# Fitting a nanobody to Protein ninH

A tyrosine on a helix of Protein ninH marked this binding site, with hydrophobic side chains nearby and a polar loop following the helix. All structures here were computed, and every verdict on binding came from a prediction for the interface, with nothing measured.

Target sequence: MKATVHTIYELLPSTRGNITELARVLGCDRATIYKYMHDINGEFHSVVNGKLFVKPGLKGRHTRDKR

Starting nanobody: QVQLVESGGGLVQPGGSLRLSCAASGFSFSSYSLLLLGWFRQAPGQGLEAVAAIDVGGDEEYYADSVKGRFTISRDNSKNTLYLQMNSLRAEDTAVYYCAAFLEDDSDPYYSRLYWGQGTLVTVSS

The predicted pose of the binder on its target:
């Protein structure tokens, strides 16, 4: 069995976009999902065999609360 | 009811170009509920692969390394339509391409939902 490597963007369909459930599955909070969901190349994170790894240095995040 | 409909797929030779469209209904691209628009693809026998995304709040474009410099994501809010311009196509780009929209319910932020179209097939073959 090969290791599976995903980004959060690629995993959104697995919970039909339910951020709360994805955070629970990955063992992180919702804010972490929002922070990394647009990092589609995994430049600042990866999910390896269901476990989330983050890298330091992510630039400022886009916030949805001031739209 | 939210609906996404992809079109523009087809058979094309290597080095060719296609433009995919994704017409949205049931929500507006200008809605505060819309957080992300994007494209995914799935080749036969392969897992789902990210292609491109727009962060709607910042209007910032993101591309998979495999397509950078060849594909361009864009949208036209007045037509409620997302686009993917695909240039310099290669055999490995053969896949069903899916348009996706990520929406969050203003009244209950724990209800977020990803919507998918039915997909459009792109075949790159001599």
């Amino acid at each position: 069995m090969k290791a599976t490597v995903h980004t959060i963007y690629e995993l959104l369909p697995s919970t039909r976009g339910n951020i709360t459930e994805l955070a629970r599955v990955l063992g992180c909070d919702r804010a972490t999902i929002y922070k990394y969901m647009h990092d589609i190349n995994g430049e600042f994170h990866s999910v390896v065999n269901g476990k989330l790894f983050v890298k330091p240095g992510l630039k400022g995040r886009h916030t949805r609360d001031k739209r | 009811q939210v609906q996404l409909v992809e079109s523009g797929g087809g058979l094309v030779q290597p080095g060719g170009s296609l433009r995919l469209s994704c017409a949205a209904s049931g929500f507006s691209f200008s809605s505060y509920s819309l957080l992300l628009l994007g494209w995914f693809r799935q080749a036969p026998g392969q897992g789902l692969e990210a292609v491109a995304a727009i962060d709607v709040g910042g209007d910032e474009e993101y591309y998979a390394d495999s397509v950078k410099g060849r594909f361009t994501i864009s949208r036209d809010n007045s037509k409620n339509t997302l686009y993917l311009q695909m240039n310099s196509l290669r055999a490995e780009d053969t896949a069903v391409y899916y348009c996706a929209a990520f929406l969050e319910d203003d009244s209950d932020p724990y209800y977020s939902r990803l919507y998918w179209g039915q997909g459009t097939l792109v075949t790159v073959s001599s």

Numbering runs sequentially along each chain, without an antibody scheme. In the starting model, the target's Tyr9 lay against the binder's Leu36, Phe40, Ala50 and Ala53. CDR3 followed the target's Arg16 to Ile19 stretch and reached its Arg30, while CDR2 met its His38. Each mutant was built on the current lead, the best design up to that point, and compared with it.

## The CDRs facing target Tyr34 and its neighbours

L35M/V56Q/Y110L was predicted to be tolerated, ranking about level with the start, which remained the current lead. Met35 kept leucine's contact with target Tyr34, and Leu110 rested on target Arg30 as tyrosine had. Gln56 added a hydrogen bond to target Arg67, without evident benefit.

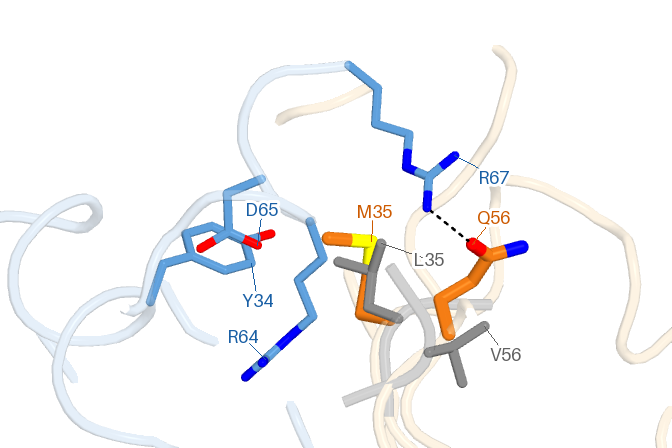
L35M and V56Q near target Tyr34 and Arg67, with old side chains gray, new ones orange and target residues blue. Only one of the repeated predictions is pictured each time, with dashes for its possible hydrogen bonds; the text follows the consensus of the predictions, so the two can differ.

Predicted binding was weaker with G58E/S112F/R113H. Ser112 had hydrogen-bonded to the backbone of target Gly17 and Ile19, which a phenyl ring cannot do, while Gly58 and Arg113 had made little or no contact. Losing the hydroxyl was a plausible cause, although the mutant could not be placed reliably.

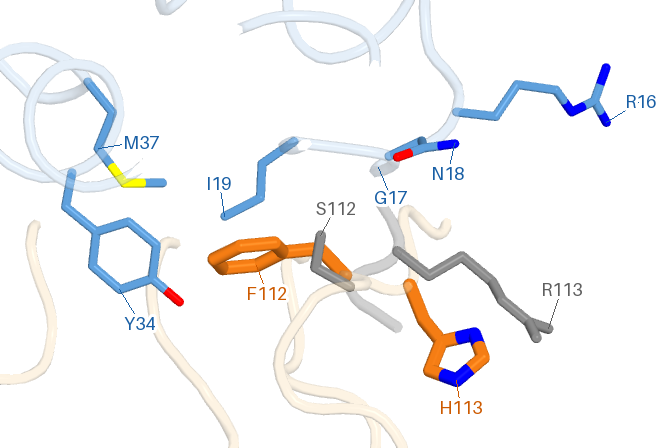
S112F and R113H beside target Arg16, Gly17, Asn18 and Ile19.

L35R/G38L/Y62L scored below the current lead, and its position on the target was uncertain. It put a charge where Leu35 had met target Tyr34, enlarged Gly38 beside target Tyr9, and removed the ring and hydroxyl with which Tyr62 had engaged target His38. Any of these could have been responsible.

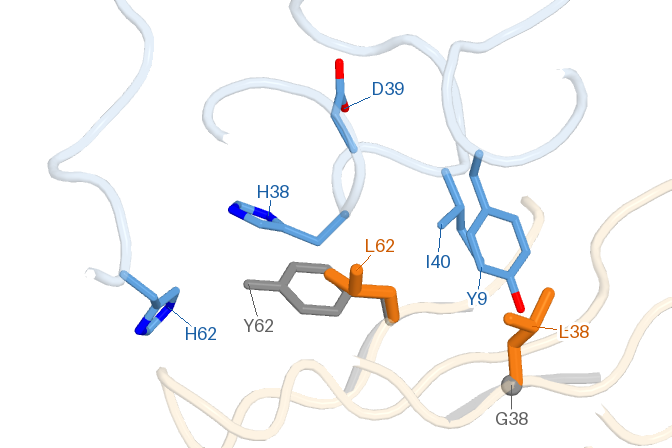
Y62L and G38L laid onto the earlier pose, near target Tyr9, His38 and Ile40.

The V56A/E104P/S112T mutant ranked lower. Glu104 had formed salt bridges with target Arg30 and Arg64 and a hydrogen bond to target Tyr34. Proline offers neither interaction and constrains the backbone, so it may have distorted CDR3. Threonine retained a hydroxyl at 112 and Val56 had lacked a stable contact, but no dependable model emerged to separate the effects.

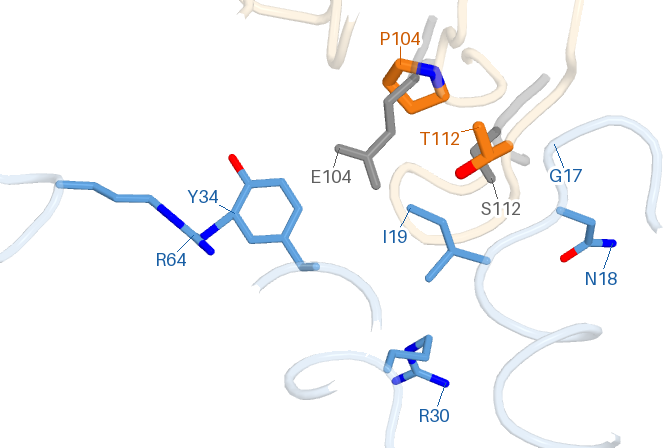
S112T and E104P with target Gly17, Ile19, Arg30, Tyr34 and Arg64.

G38K/D55N/S112Y was predicted to be damaging. Gly38 and Asp55 had only grazed target Tyr9 and His38, respectively. Lysine may have brought charge into hydrophobic surroundings, and tyrosine was probably too long to reproduce Ser112's bonds to the target backbone. The binding geometry remained unresolved.

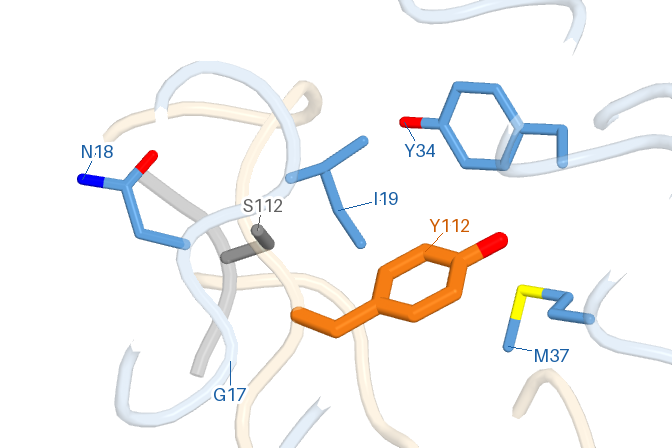
S112Y near target Gly17, Ile19, Tyr34 and Met37.

## CDR3 along the target's Arg16 loop, and the adjoining surface

Y32G/R113N ranked higher and became the current lead. Where Arg113 had only brushed the target loop, Asn113 lay against its Gly17 and Asn18 and made a main-chain hydrogen bond with its Arg16. Binder Asp108 gained a backbone hydrogen bond to target Asn18, and Phe102 traded target Gly17 and Ile19 for Tyr9 and Leu12. Position 32 had no lasting contact either way, suggesting that the shorter residue at 113 helped CDR3 settle.

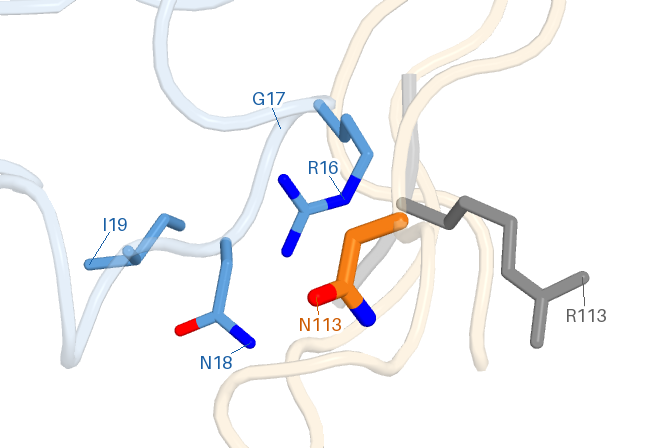
R113N alongside target Arg16, Gly17 and Asn18.

With E61T/Y111I/S112T, predicted binding was far weaker. In the current lead, Tyr111 had made a backbone hydrogen bond to target Asn18, Ser112 had touched target Arg16, and Glu61 had no regular partner. Adjacent beta-branched residues might have strained CDR3, but without a credible complex that remained a guess.

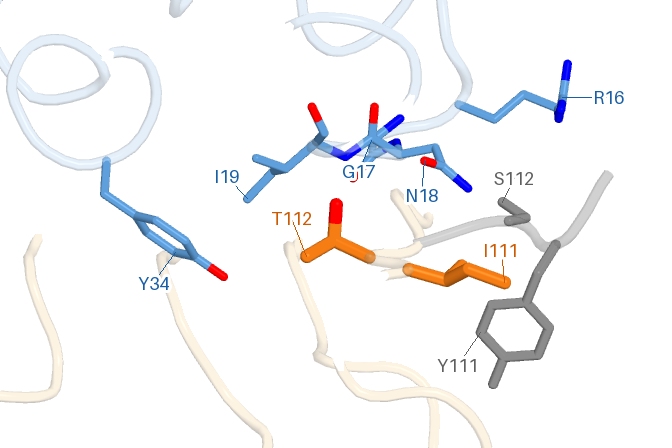
S112T and Y111I overlaid on the earlier pose, by target Arg16 and Asn18.

G38Y/D106T scored far below the current lead and had no well-defined placement. Gly38 had sat at the edge of contact with target Tyr9, as had Asp106 with target Thr20. Little direct contact was at stake, so crowding by the rigid ring or an altered CDR3 shape seemed possible.

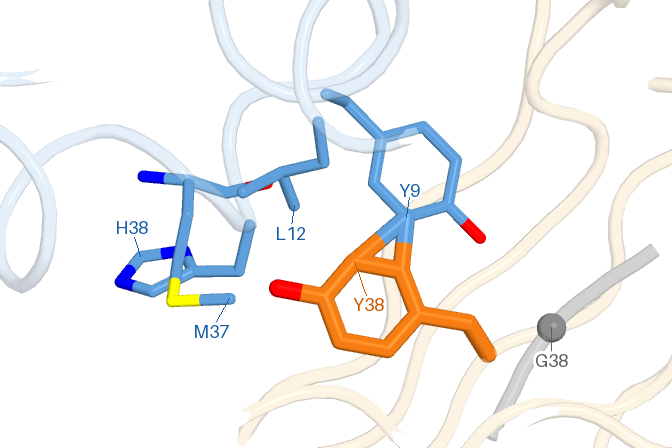
G38Y among target Tyr9, Leu12, Met37 and His38.

L35Y/E60W/F102D was predicted to be severely damaging. Phe102 had rested against target Tyr9 and Leu12, where burying aspartate would probably be costly. Larger rings also replaced Leu35, on target Tyr34, and Glu60, loosely near target Arg61. The resulting model was too uncertain to apportion blame.

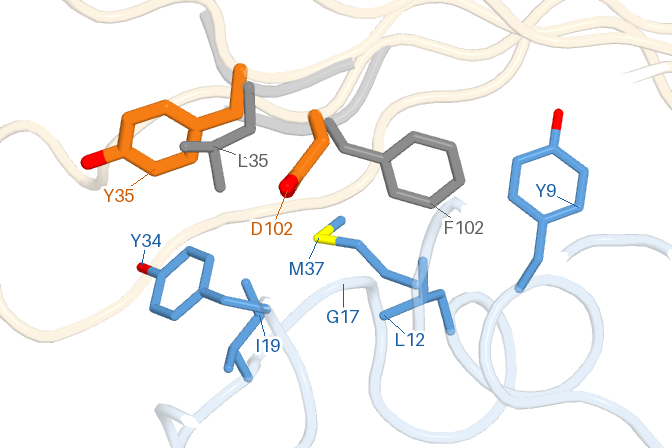
F102D and L35Y laid onto the earlier pose, with target Tyr9, Leu12 and Tyr34.

L103A/N113R was inferior by the score. The restored arginine again only skimmed target Arg16 and Gly17. Binder Asp108 and Tyr111 lost their backbone bonds to target Asn18, although Ser112 recovered its original ones. Since position 103 had no stable target contact, this supported a preference for Asn113, without excluding a structural role for Leu103.

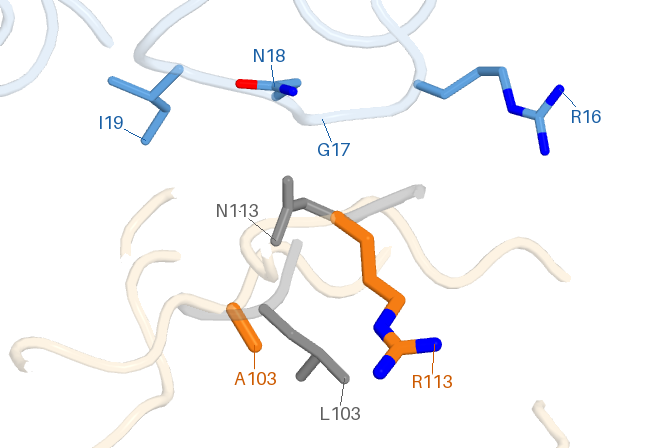
N113R and L103A with target Arg16 through Ile19.

## Around target His38 and Asn18

L36V/Y62N ranked far lower. Leu36 had reached target Tyr9, Met37 and His38, while Tyr62 had covered target His38 and Ile40 and hydrogen-bonded to target Arg61. Both replacements were shorter and may have left that surface poorly covered, though no trustworthy arrangement was found.

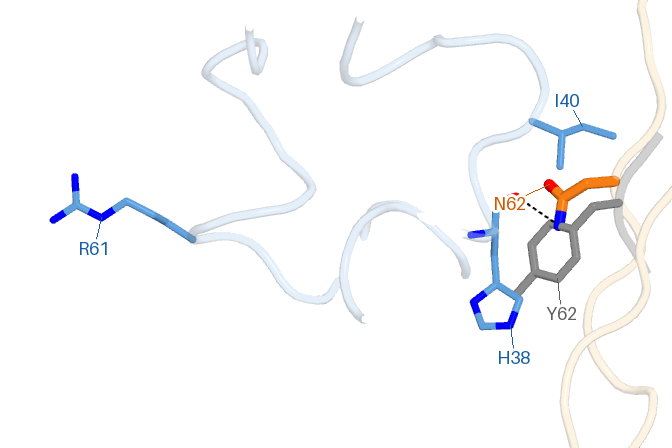
Y62N near target His38, Ile40 and Arg61.

D105E/D106G gave weaker predicted binding. The aspartates had scarcely reached target Arg30 and Thr20, and neither replacement held a contact. Hydrophobic packing rearranged around binder Phe102 and Leu114, and the backbone bonds from Asp108 and Tyr111 to target Asn18 disappeared, suggesting an indirect effect through loop shape.

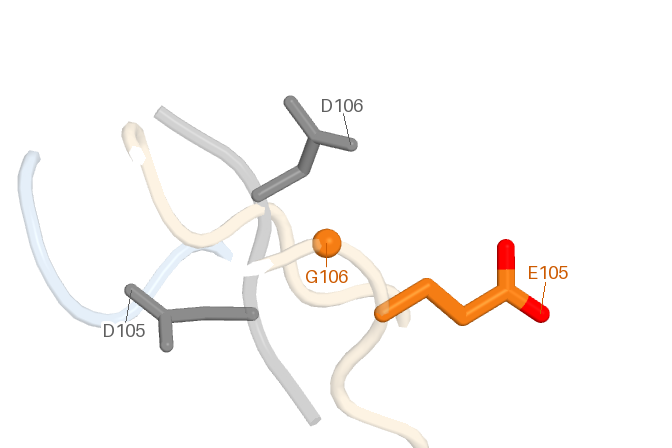
D105E and D106G, with the old binder laid onto the new pose.

By the score, Y62S/L114W was greatly inferior. Leu114 had nestled against target Pro13 and Arg16, pairing backbones with the latter. Tryptophan may have been too bulky there, while serine could hardly replace Tyr62's ring across target His38 and Ile40. No reliable structure was available to check either idea.

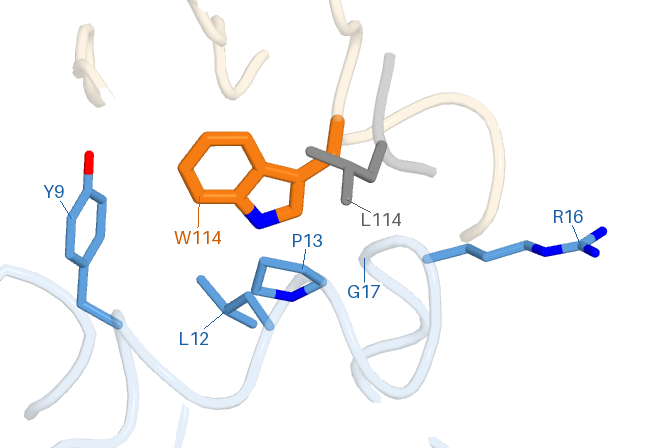
L114W beside target Leu12, Pro13 and Arg16.

## The target's Tyr9 and Leu12 patch and its borders

G38M/E61T/F102L scored far above the current lead and replaced it. Met38 packed against target Tyr9, which glycine had hardly reached, and Leu102 contacted target Leu12, Gly17 and Met37 in place of phenylalanine's Tyr9 and Leu12. Thr61, like glutamate, had no steady partner. Flexible methionine and the smaller leucine may have shared the patch better, but neither change was tested alone.

The binder also shifted. Its Glu104 and Pro109 regained bonds to target Arg30 and its Ala50 met target Ile40, while its Leu36, Tyr62 and Asp108 let go of target Met37, Ile40 and Asn18, respectively.

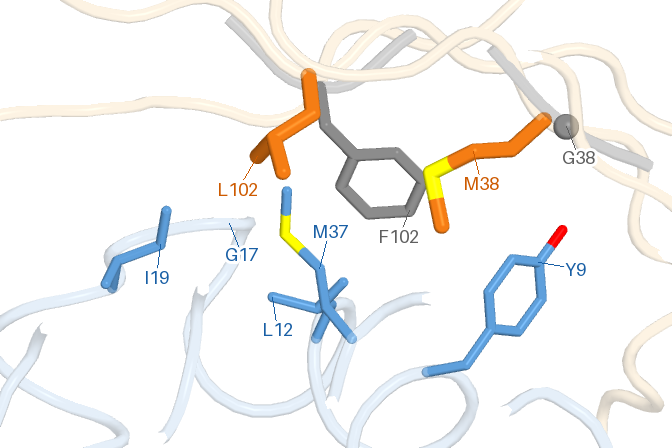
F102L and G38M with target Tyr9, Leu12, Gly17 and Met37.

Predicted binding became much weaker with L102I/Y110W/L114F. Both leucines had touched target Leu12 and Gly17, and Tyr110 had leaned on target Arg30. The replacements were all hydrophobic, so branching or bulk seemed the likelier problem, although the mutant's orientation was unclear.

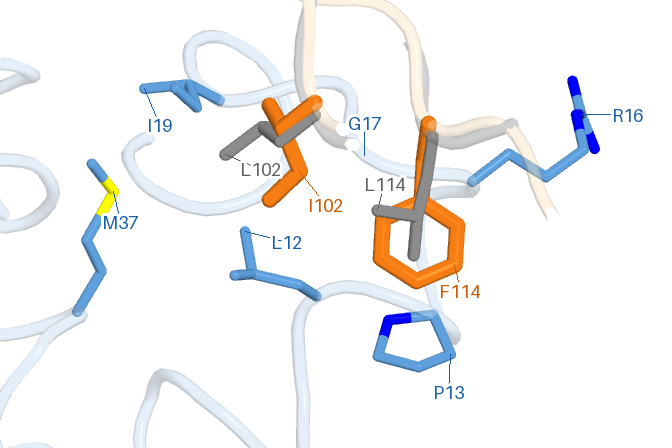
L114F and L102I superimposed on the earlier pose, near target Leu12, Pro13 and Met37.

L35W/N113Q ranked far below the current lead, with no convincing fit. Leu35 had lain against target Tyr34, whereas Asn113 by then only grazed target Arg16 and Gly17. Crowding by tryptophan was a reasonable inference, but the longer glutamine could also have contributed.

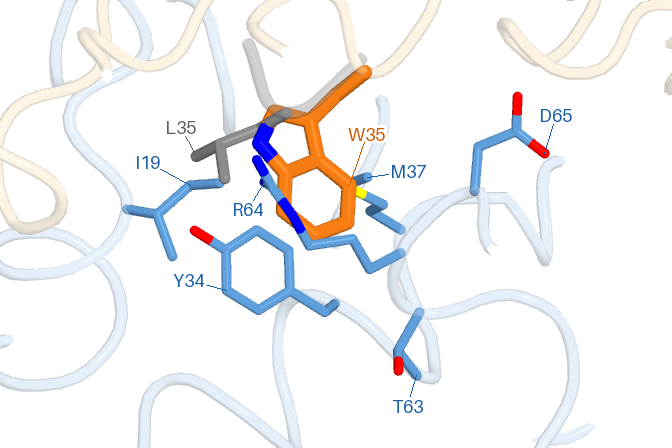
L35W near target Ile19, Tyr34 and Met37.

L35K/M38G/D55Y was predicted to be highly damaging. Lys35 lost leucine's contact with target Tyr34, and the return to glycine gave up Met38's packing against target Tyr9. Tyr55 engaged target His38 more fully than aspartate had, but apparently could not make up for those hydrophobic losses.

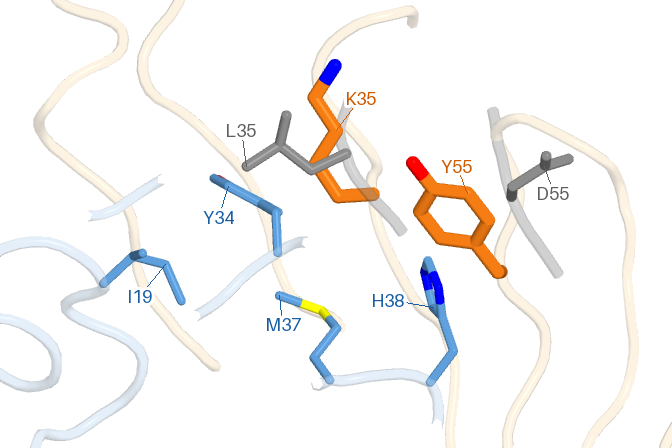
D55Y and L35K with target Tyr34, Met37 and His38.

V56G/S107D/S112T was superior by the score and was carried forward. Thr112 kept serine's hydrogen bonds to the backbone of target Gly17 and Ile19, along with its packing against Ile19. Positions 56 and 107 had no persistent contacts before or after, and binder Glu104 lost its salt bridge to target Arg30, so the contacts did not explain the gain. Threonine's earlier poor showings probably reflected the accompanying changes or a different background.

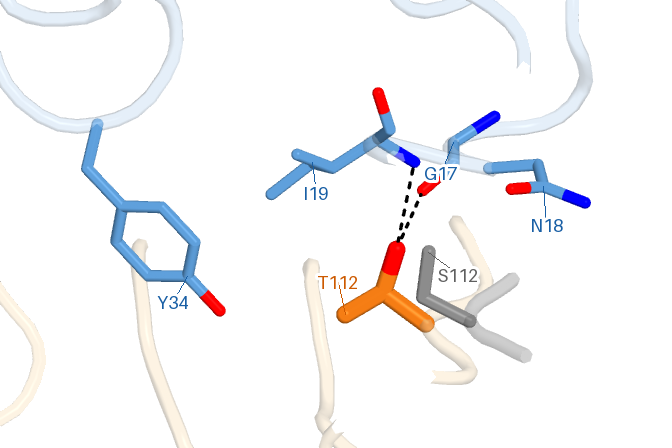
S112T beside target Gly17, Asn18 and Ile19.

## What the target wants from a binder

The best design overall was Y32G/G38M/V56G/E61T/F102L/S107D/S112T/R113N. It ranked far higher than the start, and its interface was predicted with moderate confidence.

Final sequence: QVQLVESGGGLVQPGGSLRLSCAASGFSFSSGSLLLLMWFRQAPGQGLEAVAAIDGGGDETYYADSVKGRFTISRDNSKNTLYLQMNSLRAEDTAVYYCAALLEDDDDPYYTNLYWGQGTLVTVSS

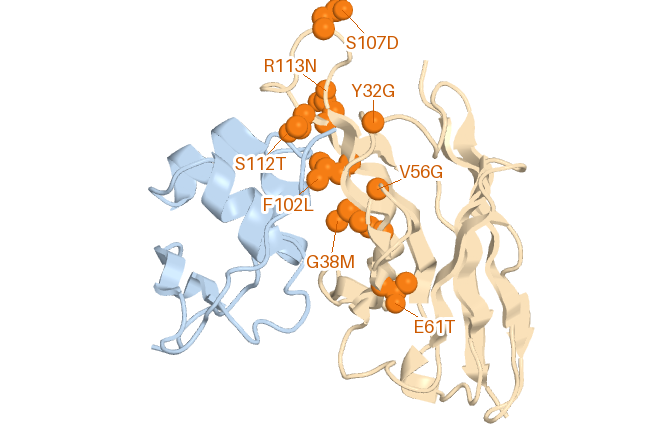
The whole final complex, with the target pale blue, the binder pale orange and side chains that differ from the start as orange spheres.

The predictions favored hydrophobic cover for target Tyr9, supplied by binder Leu36, Met38, Phe40, Ala50 and Ala53. Around it they favored moderately sized aliphatic side chains: Leu35 on target Tyr34, Leu102 on target Leu12 and Met37, and Leu114 on target Pro13. Framework contacts with target Pro13 and Asn41 persisted, but were never varied.

At the polar edges, the preferred designs had a small hydroxyl residue at 112 for the target backbone, asparagine at 113, Tyr62 against target His38 and Glu104 bonded to target Tyr34.

Since changes always came in groups, the warnings remained tentative. The predictions argued against charge at binder positions 35, 38 and 102, aromatic rings at 35, 38, 112 and 114, proline at 104, and smaller replacements for Tyr62.